Student: The target is a LytTR family transcriptional regulator from Plebeiobacterium sediminum: MLKIVSSNRQIEYPNLYREPVFISPSYRNGFLVNKKHKYFMLKVCDIAYFIFENKNTYAVSFDKTFYNMNKTLESIETELNPADFFRTSRNTIINKEAFDNFELYFNGKLVVKLQNNLSDNIVISRAKAAAFKCWLDK

The starting binder is: ENFFFEDEEEEEEDSSLEKEIRRQRAIRIIKELIKDMRDFSKKMKKGKASKKEIKQFIRYVKLRLEEILRNLQ

Folding the sequences together gives this model.
Amino acid sequence: MLKIVSSNRQIEYPNLYREPVFISPSYRNGFLVNKKHKYFMLKVCDIAYFIFENKNTYAVSFDKTFYNMNKTLESIETELNPADFFRTSRNTIINKEAFDNFELYFNGKLVVKLQNNLSDNIVISRAKAAAFKCWLDK
Amino acid sequence: ENFFFEDEEEEEEDSSLEKEIRRQRAIRIIKELIKDMRDFSKKMKKGKASKKEIKQFIRYVKLRLEEILRNLQ
Repeated sequence: MLKIVSSNRQIEYPNLYREPVFISPSYRNGFLVNKKHKYFMLKVCDIAYFIFENKNTYAVSFDKTFYNMNKTLESIETELNPADFFRTSRNTIINKEAFDNFELYFNGKLVVKLQNNLSDNIVISRAKAAAFKCWLDK
Repeated sequence: ENFFFEDEEEEEEDSSLEKEIRRQRAIRIIKELIKDMRDFSKKMKKGKASKKEIKQFIRYVKLRLEEILRNLQ
């Protein structure tokens, strides 16, 4: 674990830990996807949410097109900028730009609606509700 | 020629995929609702469910049933 102290103190390590510690914030910008025989780049900014259904992971664009992914939601989550995408449940990751509103339901659950009926309602457990609200408010 | 059939196949594949996704989503919602009902039943048995919470739970059940219906037809 590296702490960056605001230049008040110099740490005299000979390049070993500071320089090899690359913060590699190369979040994914797109996915190579296909429809039949056509391959193209699906930009992350065009993806409204990811969903796991029918034993497959799908990316769903803002135009409501479904693209089959060959990755798990867990893998996808690690590749996405967490400022822009939130893992709402085991089955769903949403883009902040797709968010419309949420409503509080029983037992601290939230029911989230995406804009333009992009998806059915998304239920967020009590355990994730605070993190979700914090994520929205950034 | 063949590109006409390819266009129709693409639209049918997307529609068929969407229908299957909706069906599986409905099944998942049913499973989630069963779990939520079981958990809420336990809460009621312990006397920890207020009248307000019971009303909120009924609203939630109604919402989820409507989602199931929309996904199936």

Where do they meet?

Tutor: The binder's first helix runs past target K35, K36, Y58, F66, E53 and N54. Both helices meet target F106, and the second also reaches target Y105, V111, V123 and N121. All structures and outcomes here are computed predictions, untested by experiment.

Student: Hypothetically, would D to E at position 36 leave this binder worse at holding the target, or better?

Tutor: Neither, by prediction. The longer acid keeps the first helix's salt bridge to target K109 but stops packing on F106. The starting design remains the running best.

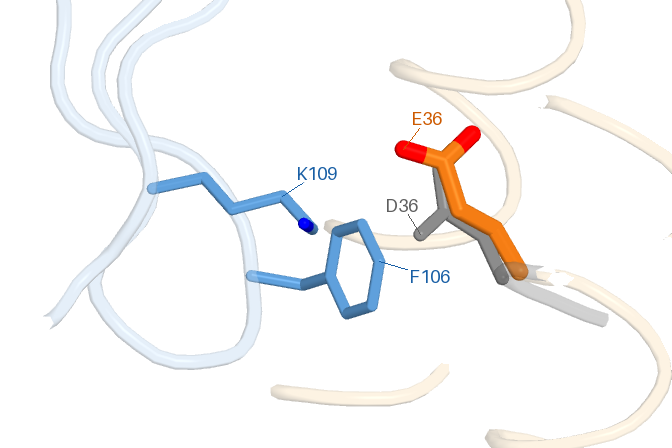
D to E at position 36 beside target F106 and K109, with the old side chain gray, the new orange and target residues blue. In every panel, a dashed line is a polar contact in that particular model; a bond that most other predictions lack is treated as absent in the text.

Student: Does F to L at position 40 favor or disfavor binding?

Tutor: It is predicted to do neither, and is not kept. Leucine still packs on target F106, suggesting this contact needs no aromatic ring.

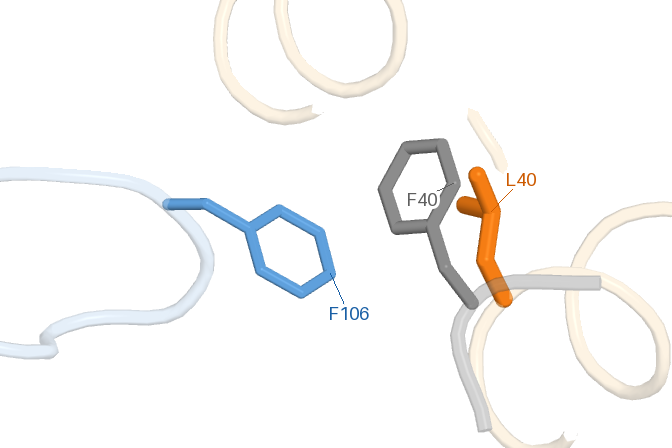
F to L at position 40, with target F106.

Student: Do E to I at position 13 and F to Y at position 57 weaken or strengthen the grip?

Tutor: The modelled grip is essentially unchanged, so both are dropped. Binder E13 only grazes target K36, and isoleucine makes no lasting contact. On the second helix, tyrosine lies against target F106 as phenylalanine does.

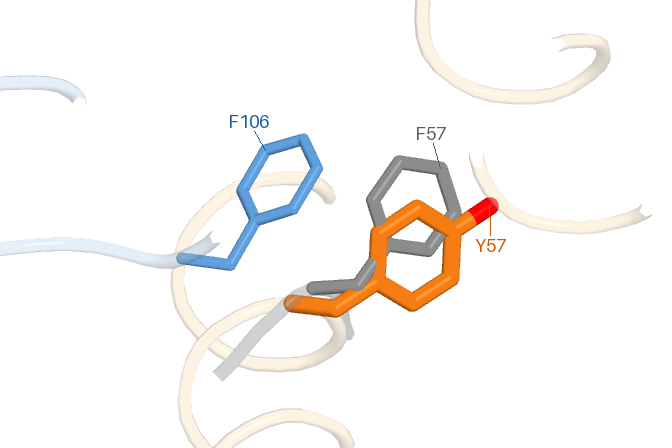
F to Y at position 57, with target F106.

Student: Is E to D at position 6 with E to L at position 10 worth synthesizing for tighter binding?

Tutor: Probably not; predicted binding looks unchanged. Position 6 stays off the target. L10 extends the packing from target K36 to K35 and K38, but these flexible lysines may offer little hydrophobic shelter.

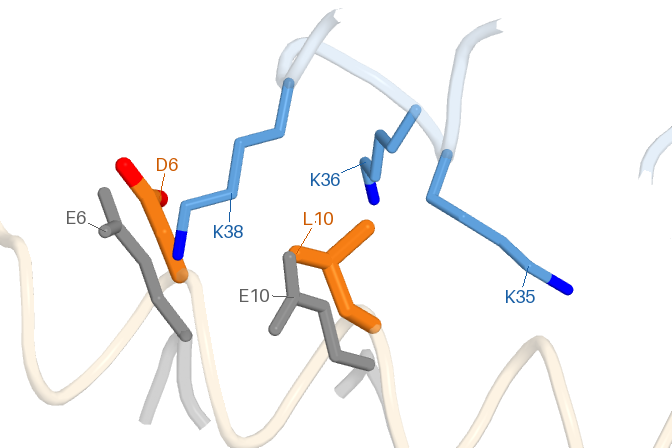
E to L at position 10 and E to D at position 6, with target K35, K36 and K38.

Student: Does R to S at position 59 retain, exceed or fall short of the running best's binding?

Tutor: It retains it in the prediction, and is set aside. Arginine forms a salt bridge with target E103 and both hydrogen-bonds to and packs on Y105, while serine merely brushes Y105. Those interactions appear dispensable.

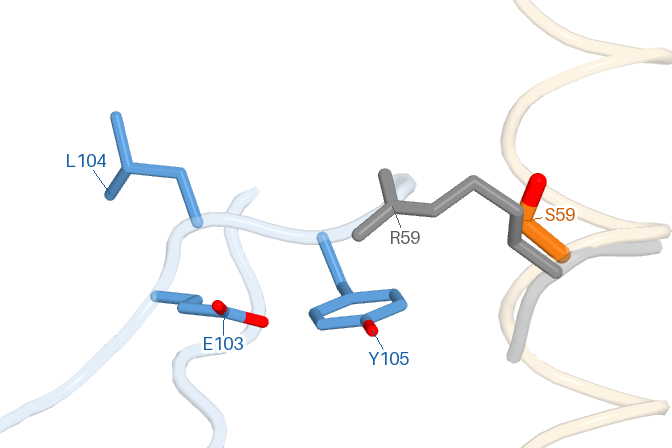
R to S at position 59, with target E103, L104 and Y105.

Student: Do R to E at position 59 and L to V at position 63 weaken or strengthen the association?

Tutor: They weaken the predicted association. E59 loses the arginine's bonds, and the shorter V63 keeps target Y105 but loses V111. Since serine is tolerated at 59, the cost may come from that lost packing or from placing an acid near target E103.

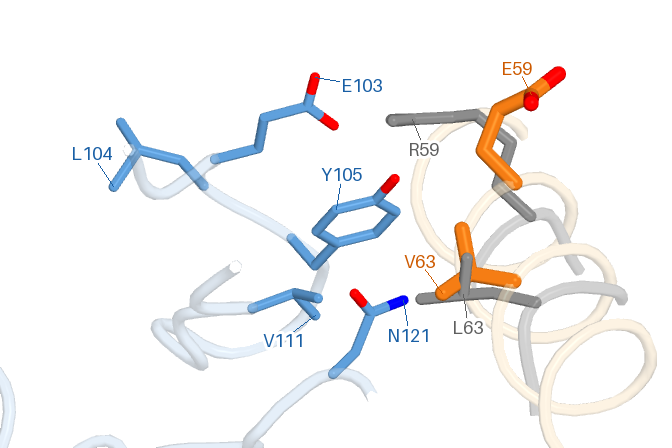
L to V at position 63 and R to E at position 59, with target E103, Y105 and V111.

Student: With E to D at position 18 and R to W at position 64, would the binder be worse at holding the target, or better?

Tutor: Worse, by prediction. In the running best, E18 grazes target F66 and R64 rests on target V123. This design has no reliable placement on the target, so contacts cannot explain the loss.

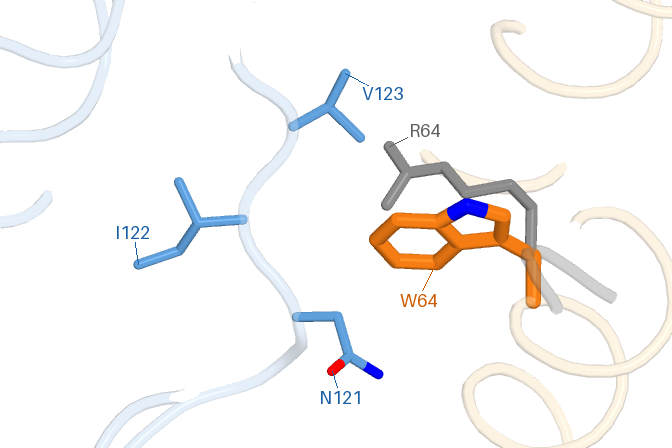
R to W at position 64, with target N121, I122 and V123.

Student: Does E to A at position 9 favor or disfavor binding?

Tutor: Neither, as computed. Alanine gives up the salt bridge to target K36, and binder D14 loses its own to target K35. These charge pairs seem to contribute little, perhaps because water competes for them.

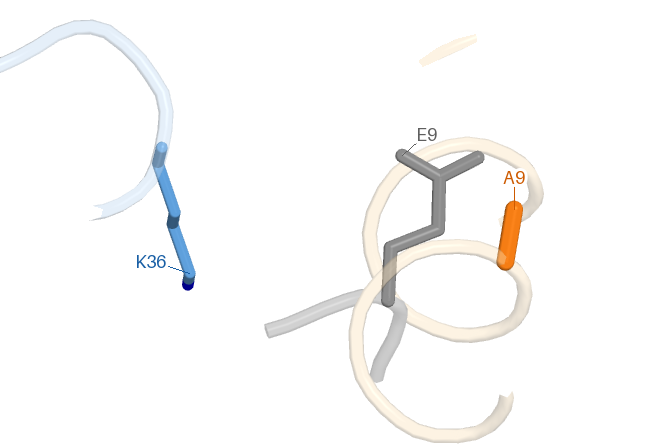
E to A at position 9, with target K36.

Student: Does R to A at position 70 weaken or strengthen the grip?

Tutor: The predicted grip stays about the same. Near the binder's end, arginine only skims target D120 and N121, so there is probably little for alanine to lose. The running best is still the starting design.

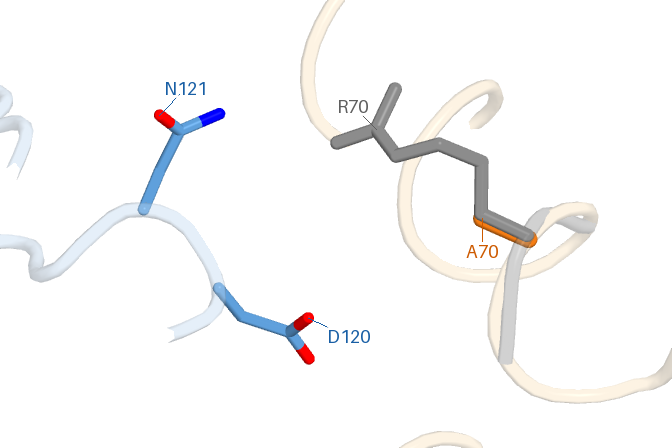
R to A at position 70, with target D120 and N121.

Student: Is Q to S at position 24 with K to I at position 62 worth synthesizing?

Tutor: Yes, likely: predicted binding improves, and this becomes the running best. Q24 only packs on target N54, whereas S24 packs on target E53 and N54 and hydrogen-bonds to E53 and the N54 backbone. Position 62 has no lasting target contact either way. The close-fitting hydroxyl is a plausible cause, though neither substitution is tested alone.

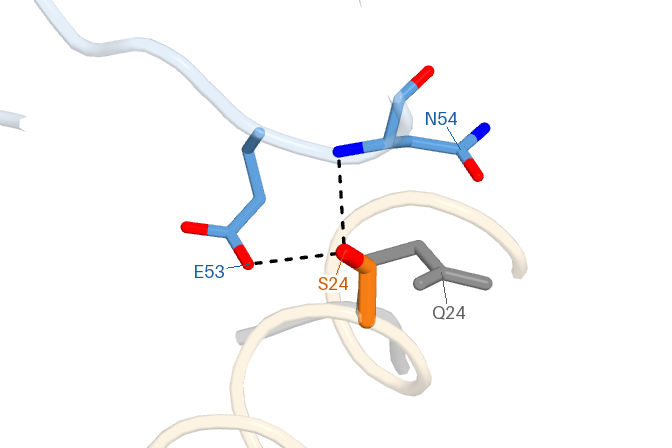
Q to S at position 24, with target E53 and N54.

Student: Does R to S at position 25 retain, exceed or fall short of that design's binding?

Tutor: It exceeds it in the prediction and is carried forward. Serine keeps arginine's packing and backbone hydrogen bond with target E53 and adds another hydrogen bond to it. Elsewhere, binder K43 gains one to target N107. A short donor seems to suit this glutamate better than a long, flexible positive side chain.

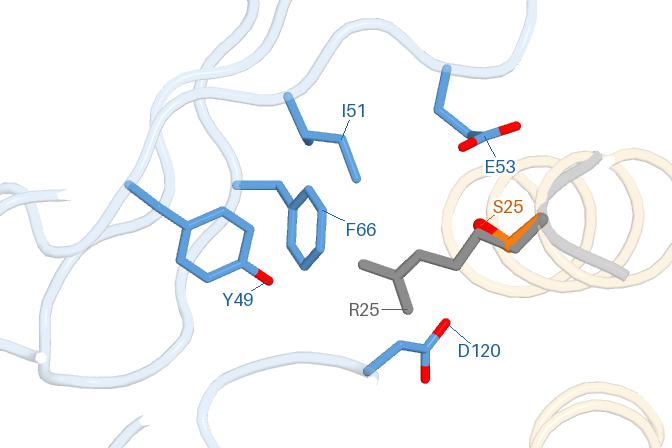
R to S at position 25, with target Y49, I51, E53, F66 and D120.

Student: Do D to Y at position 36 and N to Y at position 71 weaken or strengthen the association?

Tutor: They greatly weaken it, as modelled. The substitutions remove the acid paired with target K109 and the amide hydrogen-bonded to target D120. Bulky rings may fit these polar spots poorly, but no dependable bound arrangement emerges to show that.

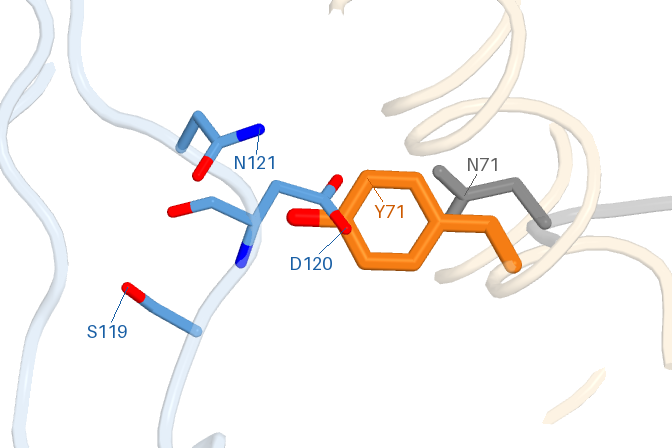
N to Y at position 71, laid onto the earlier design's pose, with target S119, D120 and N121.

Student: Would E to V at position 18 with Y to F at position 60 leave the binder worse at holding the target, or better?

Tutor: Better, by prediction, and both join the running best. V18 just reaches target F66, where glutamate has no steady contact. F60 packs on target Y105, F106, V111 and V123, as tyrosine does. Shedding a hydroxyl may suit that hydrophobic patch, but the contacts hardly change and neither substitution can be singled out.

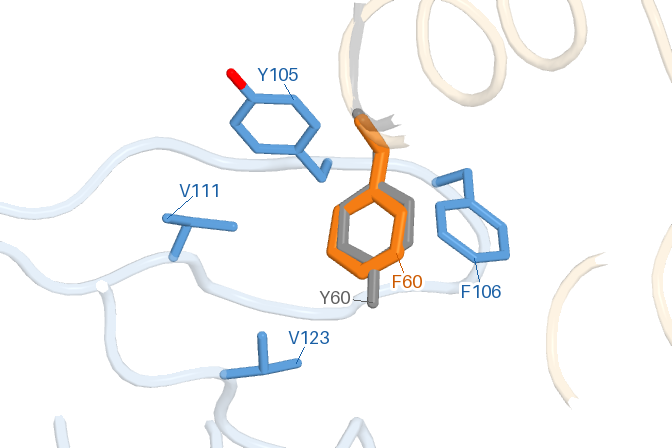
Y to F at position 60, with target Y105, F106, V111 and V123.

Student: Do E to D at position 9 and E to I at position 20 favor or disfavor binding?

Tutor: They are expected to do neither, and are not kept. The shorter D9 loses the salt bridge to target K36, again apparently at little cost. Position 20 only brushes target N54 with either side chain.

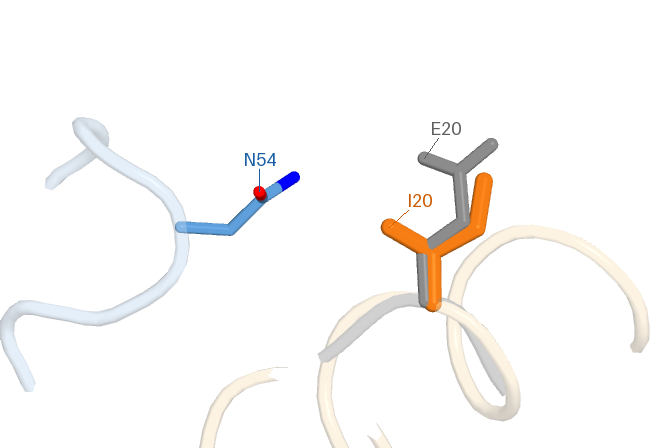
E to I at position 20, with target N54.

Student: Do the binder's E to D at position 53 and F to R at position 57 weaken or strengthen the grip?

Tutor: They sharply weaken the predicted grip. Binder position 53 loses its faint contact with target F106 and N107. R57 still lies against F106, but puts a charge beside a hydrophobic ring, which may be costly. Farther away, binder S25 loses a hydrogen bond to target E53, and binder R28 stops packing on target E53 and N91.

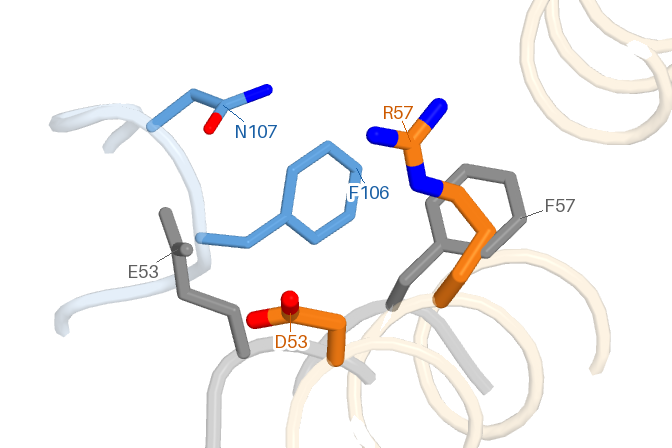
F to R at position 57 and E to D at binder position 53, with target F106 and N107.

Student: Is S to N at position 25 with L to F at position 63 worth synthesizing?

Tutor: No, it is predicted to bind far worse. N25 trades serine's extra hydrogen bond with target E53 for one with D120. F63 keeps target V111 and N121 and adds Y105, while binder E67 ends up near the like-charged target D120. The larger side chains may shift the fit, though their effects cannot be separated.

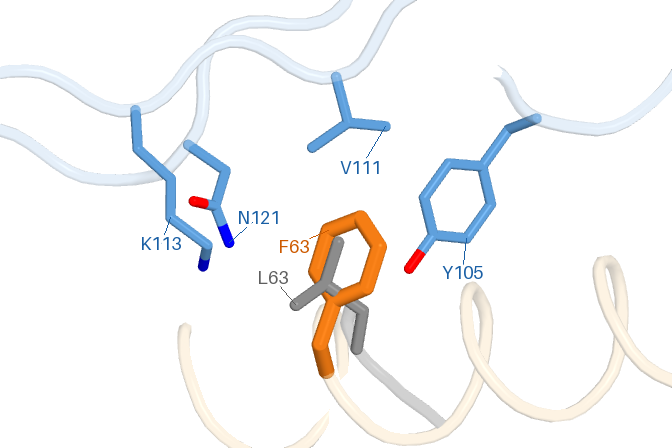
L to F at position 63, with target Y105, V111, K113 and N121.

Student: Which design is best overall?

Tutor: The one carrying V18, S24, S25, F60 and I62. Its predicted binding is far better than the start's, with a confidently modelled interface: ENFFFEDEEEEEEDSSLVKEIRRSSAIRIIKELIKDMRDFSKKMKKGKASKKEIKQFIRFVILRLEEILRNLQ

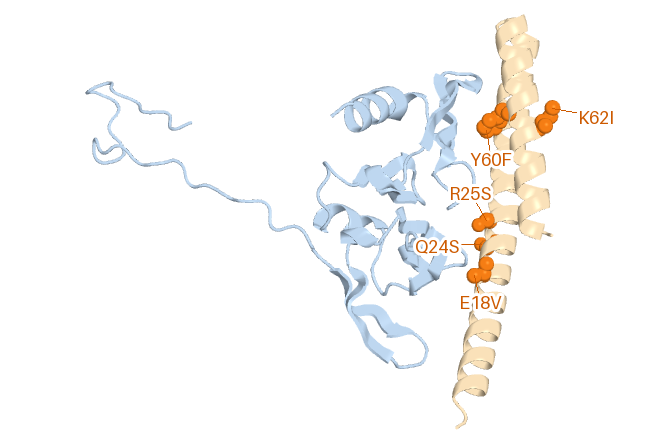
The final complex, with the target pale blue, the binder pale orange and side chains that differ from the start as orange spheres.

Student: What does this target want from a binder?

Tutor: The predictions favor small hydroxyl side chains at binder positions 24 and 25, hydrogen-bonding to target E53, with binder R28 supplying a salt bridge. They also favor hydrophobic cover of target Y105, F106, V111 and V123, centered on binder F60, with leucine at 63, F or Y at 57, and F or L at 40.

The best design also keeps an acid at 36 for target K109, I21 against target Y58 and F66, and E67 and N71 bonding to target N121 and D120, though 21, 28 and 67 are never varied. Charges at 9, 59 and 70 look optional.

Be wary of arginine at 57, resizing 63, and bulky rings at 36, 64 or 71. Each appears only in paired substitutions, but all those designs are predicted to bind worse.